The binder covers a target surface made largely of loops, where arginines, polar side chains and a proline-rich stretch lie alongside a short helix near the C-terminus. The target is a bacterial 4-fold beta flower domain-containing protein, and the binder is a nanobody. All structures and outcomes here are computed predictions, not assay measurements.

Target sequence: MEPIFDRNGRTLGWLRDEVILDTNNRNRAFIRDESVYTYQGQYLGRFNKGFFRDRHGNSVAFIQGASGGPITPIPEIPPIPPIPPISPIPPIPQIPPIPPISSLGWSTLSWEQFLVP

Starting nanobody: EVKLVESGGGLVQPGGSLRLSCAASGGISSININGWYRQTPGKQRDLVADISSSGRTYYGDSVKGRFTISRDNTKNTVYLQMNSLKPEDTAVYYCARIVFTFRGGGFTPTKYWGQGTQVTVSS

Backbone model:
């Protein structure tokens, strides 16, 4: 599992097999074709080159090795992840909008706000 | 259904302080975000601060260091302590709660809004 970090280098959760988990291993979202969706199939934003991007192309969060976005901080040492349950099959997502131009800036959204369609 | 009632707004001089309260009616879900937003006429509501059910906080750049969000789960109430107030902080402040419920294999959000409370910073 890859830890997901906010702009301050704090751990937000985990990325496993295109499923986004919070720090309590709850399924919060999934990735399909570089688009991020709720478990109701609603579009949230993009995931590309290790950055999670809002609808305006600004980055909300990153995984280690991210490129093509804002300068990332040195992240904290993440906690030991709990063993996650088997993720359910995600629903058929909505058709995503045309991707925005990727920005080199950070979003004004918090992570929890990014998870709201 | 969640109902939100804001209080604590008013008129204050620059440099002053106010404490906004947002009392929620309805059960506390296991995953939620409470936030304060503000809006001036003709503009969108801007996120001021939020606090998750796990206690994680976020602050907009213009208020960081001056405002503090906190929650009291025994009263089902969220507070915004606003210090060193400036005229540009003048706005209607709205409380919002986003509740994530388990549905379709994951957690899905629903957003609820309060009615708003006016904050005016002026000499």
């Amino acid at each position: 599992m890859e830890p997901i970090f906010d702009r301050n280098g704090r751990t937000l959760g985990w990325l496993r097999d295109e499923v986004i988990l919070d720090t309590n291993n709850r399924n919060r979202a999934f990735i399909r074709d570089e688009s991020v969706y709720t478990y109701q199939g609603q579009y949230l934003g993009r995931f590309n080159k290790g950055f999670f991007r809002d609808r305006h192309g600004n980055s909300v969060a990153f995984i280690q090795g991210a490129s093509g976005g804002p300068i990332t901080p040195i992240p904290e040492i993440p906690p030991i992840p709990p063993i996650p349950p088997i993720s359910p099959i995600p629903p058929i997502p909505q058709i995503p909008p045309i991707p925005p131009i990727s920005s080199l800036g950070w979003s004004t959204l918090s992570w929890e706000q990014f998870l709201v369609p | 259904e969640v109902k939100l009632v804001e209080s604590g707004g008013g008129l204050v001089q620059p440099g002053g302080s106010l404490r906004l309260s947002c009392a929620a009616s309805g059960g506390i879900s296991s995953i939620n975000i409470n936030g304060w937003y503000r809006q001036t006429p003709g503009k969108q509501r801007d996120l001021v601060a939020d606090i998750s059910s796990s206690g994680r906080t976020y602050y907009g750049d213009s208020v960081k260091g001056r405002f503090t969000i906190s929650r009291d789960n025994t009263k089902n109430t969220v507070y915004l302590q606003m210090n060193s107030l400036k005229p540009e902080d003048t706005a209607v402040y709205y409380c919002a709660r986003i509740v994530f419920t388990f549905r379709g294999g994951g957690f899905t959000p629903t957003k609820y809004w309060g009615q708003g409370t006016q904050v005016t910073v002026s000499s």

Numbering runs sequentially along each chain rather than by an antibody scheme. Residues belong to the nanobody unless marked as the target's, and CDR1 to CDR3 are its binding loops. Each variant is built on and compared with the baseline, the best design so far.

## Variant 1

What follows from S to D at position 30 in CDR1 and T to S at position 108 in CDR3?

Result: The pair is predicted to be beneficial and enters the baseline. S30 only grazes target R26, whereas the negatively charged D30 forms a salt bridge with it. S108 loses a methyl group but still rests against target Q40. The bridge may outweigh the loss of hydrogen bonds to target S110 and Q113, though neither substitution is tested alone.

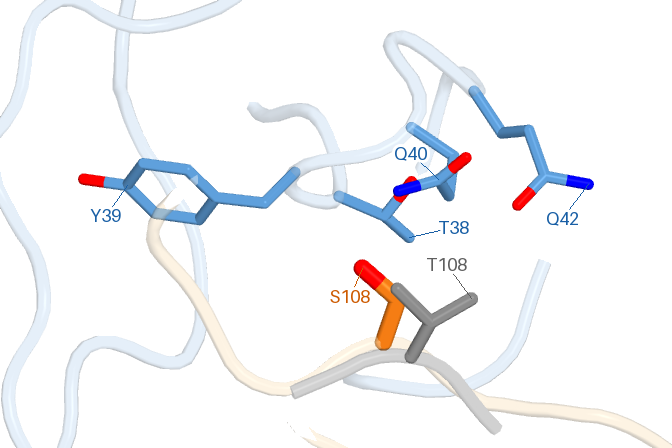
T to S at position 108, with the old side chain gray, the new one orange and target T38, Y39, Q40 and Q42 blue. In every panel, a dashed line is a polar contact in that particular model; the text follows the consensus of the predictions, so the two can differ.

## Variant 2

How does G to I at position 104 in CDR3 fare?

Result: It comes out far behind in the prediction. G104 lightly brushes target Y39, Q40 and P91, and with isoleucine the nanobody cannot be placed reliably. The loop may need glycine's flexibility or lack room for a branched side chain.

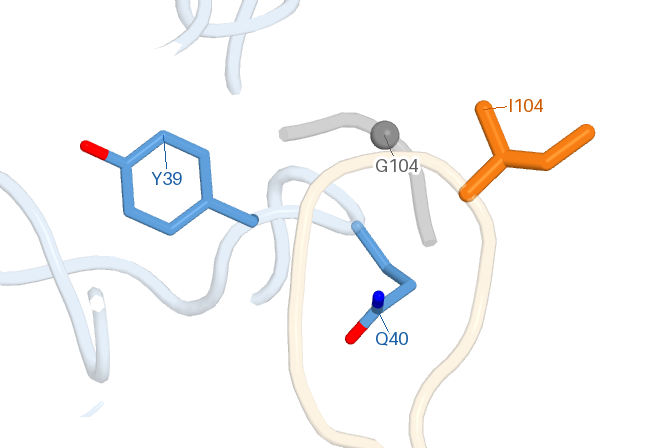
G to I at position 104, near target Y39 and Q40.

## Variant 3

What happens in CDR3 with R to H at position 103, F to Q at position 107 and S to Y at position 108?

Result: The combination is predicted to be deleterious. In the baseline, R103 and S108 contact target Q40, while F107 lies against target R26. The new binding geometry is uncertain, so losing the ring at 107 and adding bulk at 108 are only possible causes.

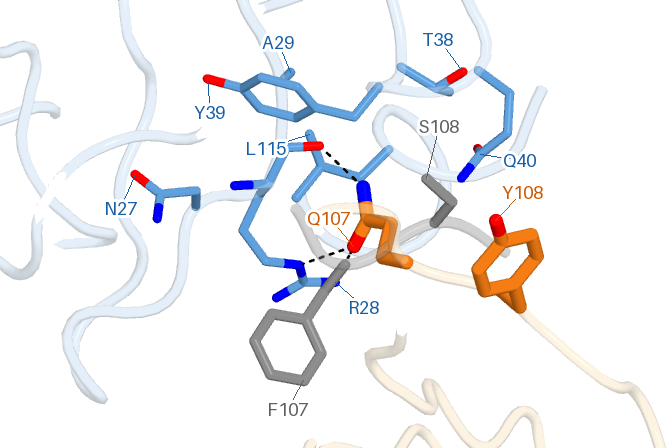
F to Q at position 107 and S to Y at position 108, near target N27, R28, Y39 and Q40.

## Variant 4

What comes of N to D at position 34 in CDR1, with G to N at position 105 and F to Y at position 107 in CDR3?

Result: This variant comes out ahead in the prediction, and all three substitutions join the baseline. N105 keeps glycine's backbone hydrogen bond to target N27, nestles against target Y39, P88 and I89, and hydrogen bonds to the backbone of that isoleucine. Y107 retains its contact with target R26 and its backbone pairing with target N27, against which it now also packs.

Position 34 has no steady contact before or after. An amide suits exposed backbone, making N105 a plausible contributor, but the gain belongs to the set.

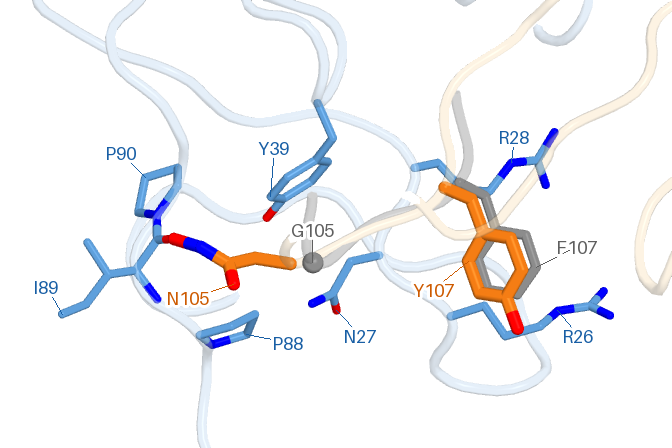
G to N at position 105 and F to Y at position 107, near target R26, N27, Y39, P88 and I89.

## Variant 5

What is the effect of I to W at position 31 in CDR1 and R to W at position 56 in CDR2?

Result: The predicted effect is strongly deleterious. I31 sits against target R26 and R28, and R56 against target L12. No dependable arrangement emerges with the tryptophans, perhaps because one or both rings are too large.

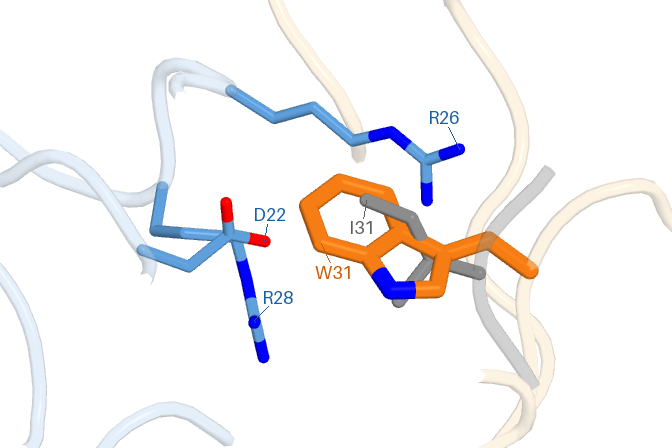
I to W at position 31, near target D22, R26 and R28.

## Variant 6

How does CDR3 respond to I to F at position 98 and S to F at position 108?

Result: The prediction puts this variant far behind. I98 normally meets target V116, and S108 meets target Q40. Rigid rings could crowd either site, but the modelled complex is too uncertain to show this.

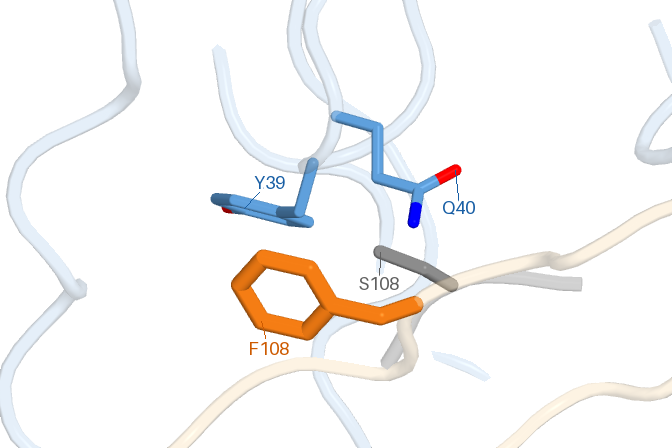
S to F at position 108, near target Y39 and Q40.

## Variant 7

What about N to G at position 105 with S to D at position 108?

Result: Together they are predicted to be deleterious. G105 only skims target N27, Y39 and P88, giving up asparagine's packing and hydrogen bonds. D108 still touches target Q40. The missing side chain at 105 is a likely cause, although the added charge may also matter.

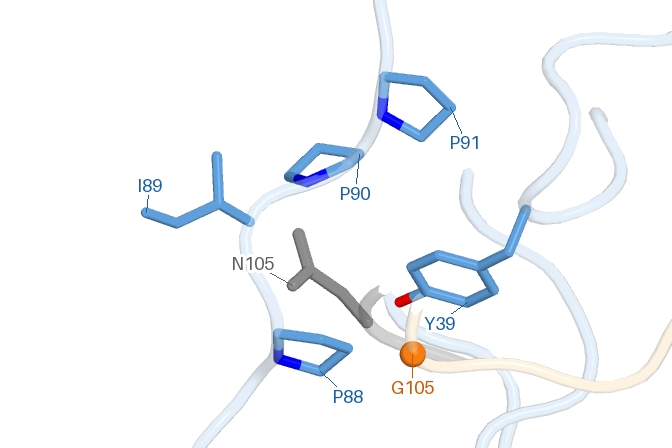
N to G at position 105, near target Y39, P88 and I89.

## Variant 8

How does N to Y at position 32 in CDR1 combine with N to G at position 105?

Result: The pair comes out behind in the prediction. Position 32 makes no lasting contact with either side chain. G105 keeps its backbone bond to target N27 but loses the contacts with target Y39, P88 and I89, again suggesting that the asparagine side chain matters.

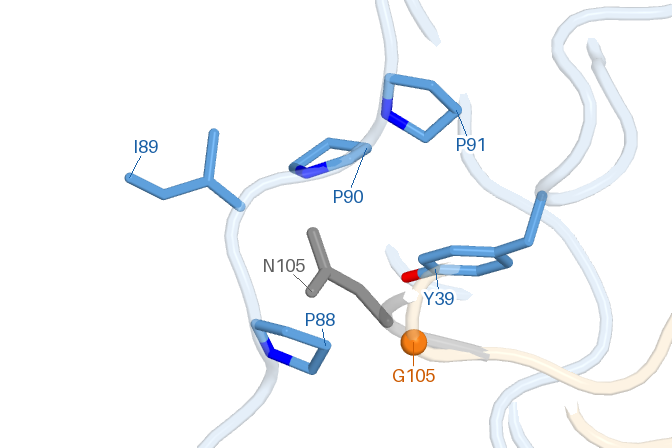
N to G at position 105, beside target Y39 and P88 to P91.

## Variant 9

What follows from Y to R at position 58 in CDR2 and Y to A at position 107?

Result: They are predicted to be strongly deleterious. The nanobody shifts, and R58 touches target L109 and Q113 where tyrosine touches target L109 and S110. A107 keeps the backbone pairing with target N27 but trades packing against target R26 and N27 for contact with target R28. One or both broad rings may help hold the nanobody in position.

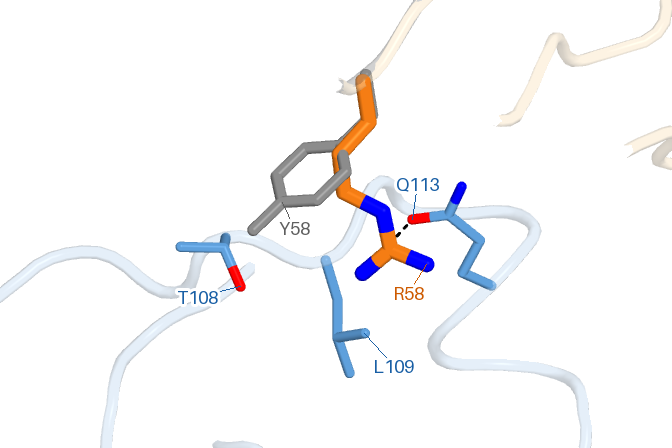
Y to R at position 58, near target T108, L109 and Q113, with the old binder overlaid on the new pose.

## Variant 10

How do I to Q at position 31 and S to Y at position 52 in CDR2 fare?

Result: They fall far behind in the prediction. Baseline I31 lies against target R26 and R28, and the small S52 against target E112. The variant has no trustworthy placement, leaving polarity at 31 and bulk at 52 as possible explanations.

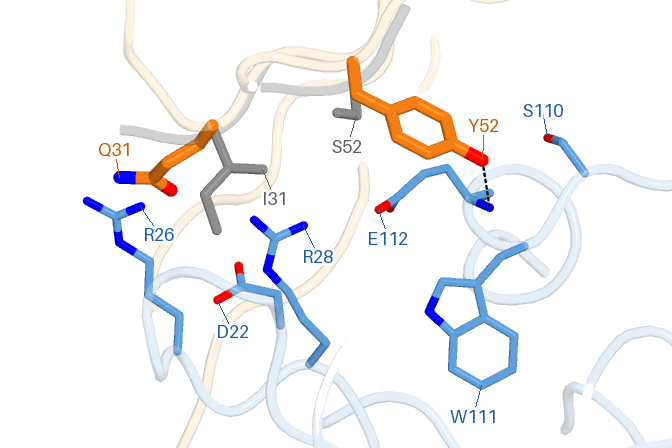
I to Q at position 31 and S to Y at position 52, near target R26, R28 and E112.

## Variant 11

What happens with I to K at position 33 in CDR1 and S to H at position 108?

Result: A strongly deleterious effect is predicted. I33 contacts target E112, and S108 contacts target Q40. Lysine could in principle pair with the glutamate, but no reliable complex emerges to support that or to separate the two substitutions.

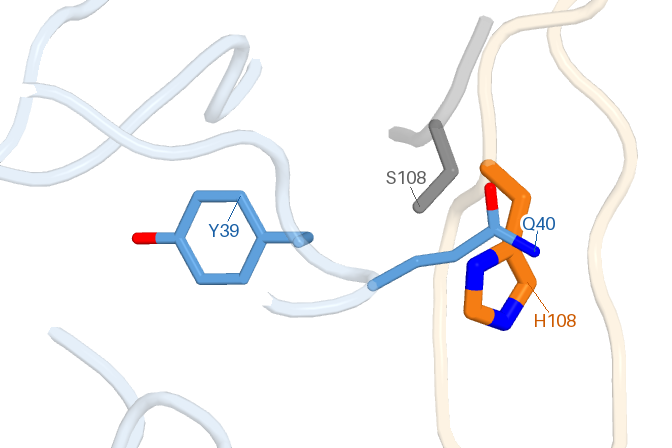
S to H at position 108, near target Y39 and Q40, with the variant overlaid on the earlier design's pose.

## Variant 12

What comes of Y to F at position 58 and S to P at position 108?

Result: The variant trails far behind in the prediction. Y58 lies against target L109 and S110, and S108 against target Q40, but their replacements cannot be located with confidence. Both substitutions remove a hydroxyl, and proline also restricts the backbone, which might distort CDR3.

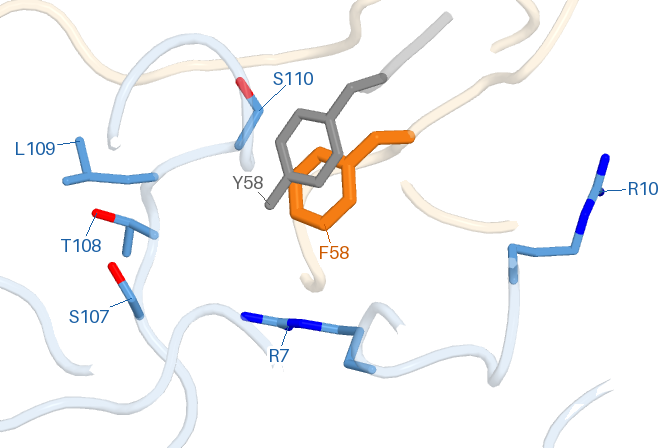
Y to F at position 58, near target R7, R10, L109 and S110.

## Variant 13

What is the effect of I to V at position 98 and N to F at position 105?

Result: The pair is predicted to be strongly deleterious. The shorter V98 still reaches target V116. F105 rests on target Y39 and P91 but lacks the hydrogen bonds to target N27 and I89. This suggests that nonpolar contact does not replace those bonds, though valine may share the cost.

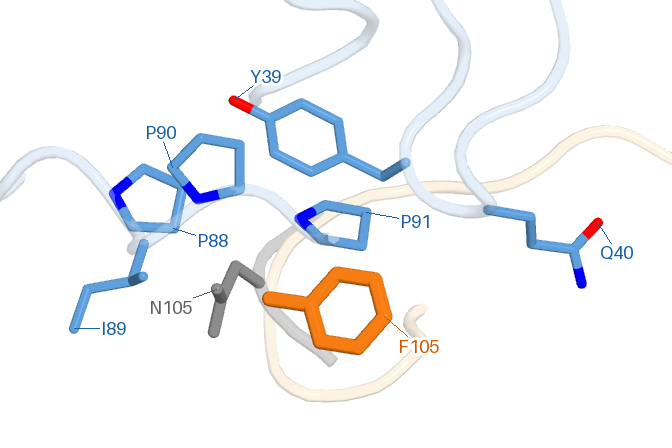
N to F at position 105, near target Y39, I89 and P91.

## Variant 14

What does S to W at position 108 do alone?

Result: It comes out behind in the prediction. Tryptophan keeps the contact with target Q40 and adds target Q42, but the backbone hydrogen bonds from D30 to target R26 and from N105 to target N27 disappear. Accommodating the large ring seems to disturb contacts elsewhere.

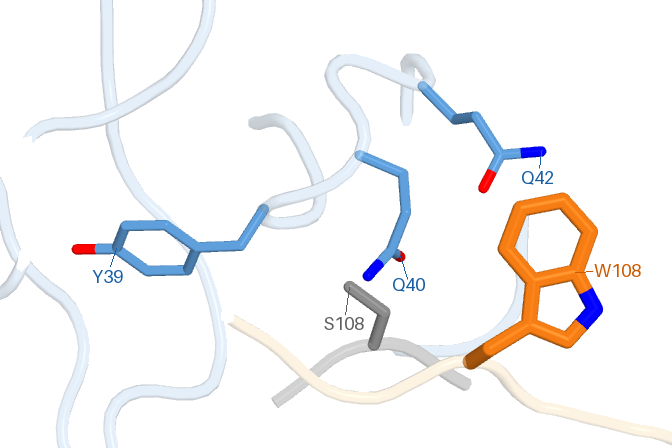
S to W at position 108, near target Y39, Q40 and Q42.

## Variant 15

How does D to N at position 50 in CDR2 fare with I to F at position 98 and N to M at position 105?

Result: The prediction is strongly deleterious for this set. In the baseline, D50 hydrogen bonds to target S110, I98 touches target V116, and N105 bonds to the backbone of target I89. Methionine lacks asparagine's amide, but without a dependable structure the cause remains open.

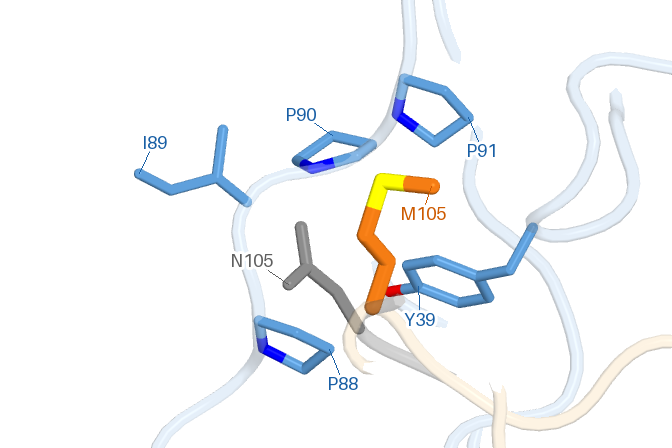
N to M at position 105, near target Y39, P88 and I89.

## Variant 16

What follows from D to S at position 30, N to G at position 105 and Y to F at position 107?

Result: Restoring these starting residues leaves the variant far behind in the prediction. Their backbone hydrogen bonds to target R26 and N27 survive. However, position 105 loses target Y39, P88 and I89, and position 107 stops packing against target N27, so the side chains appear to add something that backbone bonds alone do not.

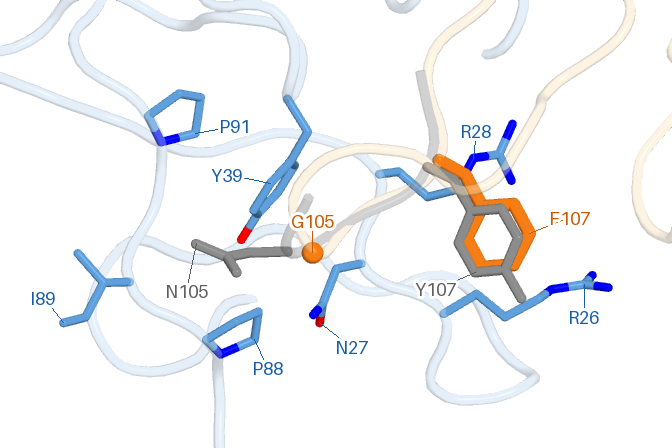
N to G at position 105 and Y to F at position 107, near target R26, N27, Y39 and I89.

## Variant 17

How does CDR2 respond to D to S at position 50 and S to D at position 53?

Result: The swap is predicted to be strongly deleterious. Hydrogen bonds from D50 to target S110 and from S53 to target R26 both vanish. S50 may be too short to bond, and D53 finds no steady partner despite having a charge that complements arginine.

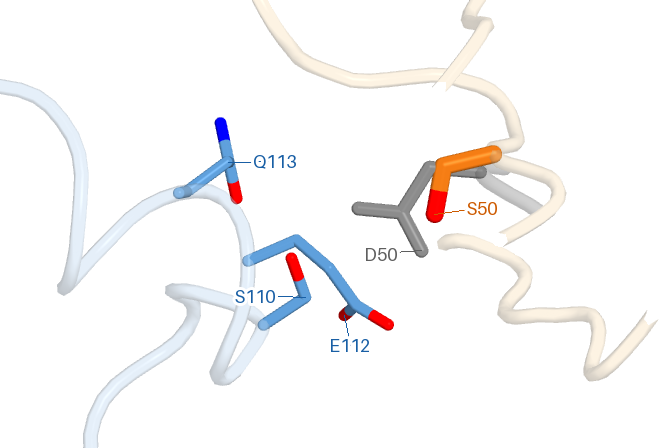
D to S at position 50, near target S110, E112 and Q113.

## Variant 18

What does R to V at position 103 do alone?

Result: It is predicted to be beneficial and enters the baseline. R103 only brushes target Y39 and Q40, whereas V103 settles against target Y39, and S108 gains a hydrogen bond to target Q40. A compact nonpolar side chain probably suits the aromatic surface better than a long, charged one.

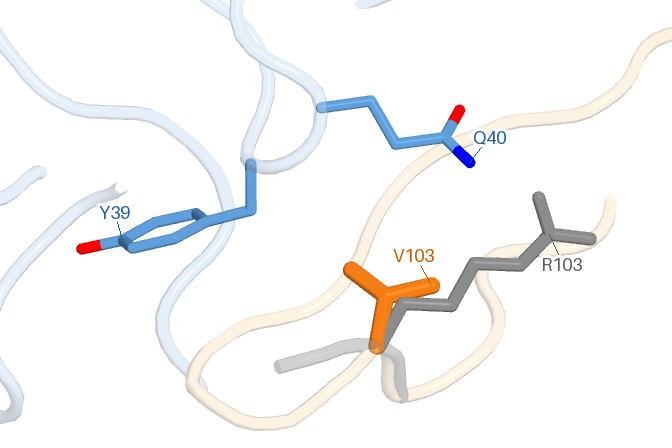
R to V at position 103, near target Y39 and Q40.

## The resulting design

Variant 18 is the best overall and comes out far ahead of the starting nanobody in the prediction, with a confidently modelled interface. Its new residues are D30, D34, V103, N105, Y107 and S108.

Final sequence: EVKLVESGGGLVQPGGSLRLSCAASGGISDINIDGWYRQTPGKQRDLVADISSSGRTYYGDSVKGRFTISRDNTKNTVYLQMNSLKPEDTAVYYCARIVFTFVGNGYSPTKYWGQGTQVTVSS

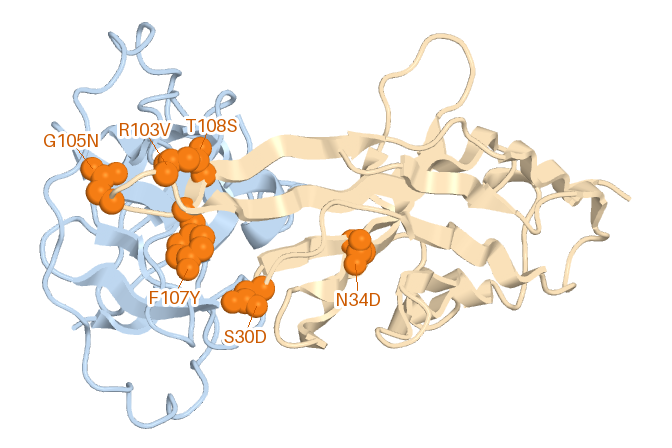
The whole final complex, with the target pale blue, the binder pale orange and side chains that differ from the start as orange spheres.

## What the target wants

In CDR3, the predictions favor a compact nonpolar residue at 103 against target Y39, an amide at 105 reaching the backbone of target I89, an aromatic ring at 107 beside target R26 and N27, and a small polar residue at 108 facing target Q40. Only the gain at 103 is isolated by a single substitution. I98, F100 and P109 supply nonpolar contact around target L115 and V116.

Elsewhere, the favored designs keep isoleucines at 31 and 33 against target R26, R28 and E112, aspartate at 50 bonded to target S110, a small residue at 52, and tyrosine at 58 against target L109 and S110. In the final model, R56 and framework D61 form salt bridges with target D6 and R7, respectively.

The predictions argue against isoleucine in place of G104 and tryptophan at 108. Less directly, the combined substitutions suggest avoiding other rings at 108, large aromatics at 31, 52, 56 or 98, and the loss of hydrogen-bonding side chains at 50 and 105.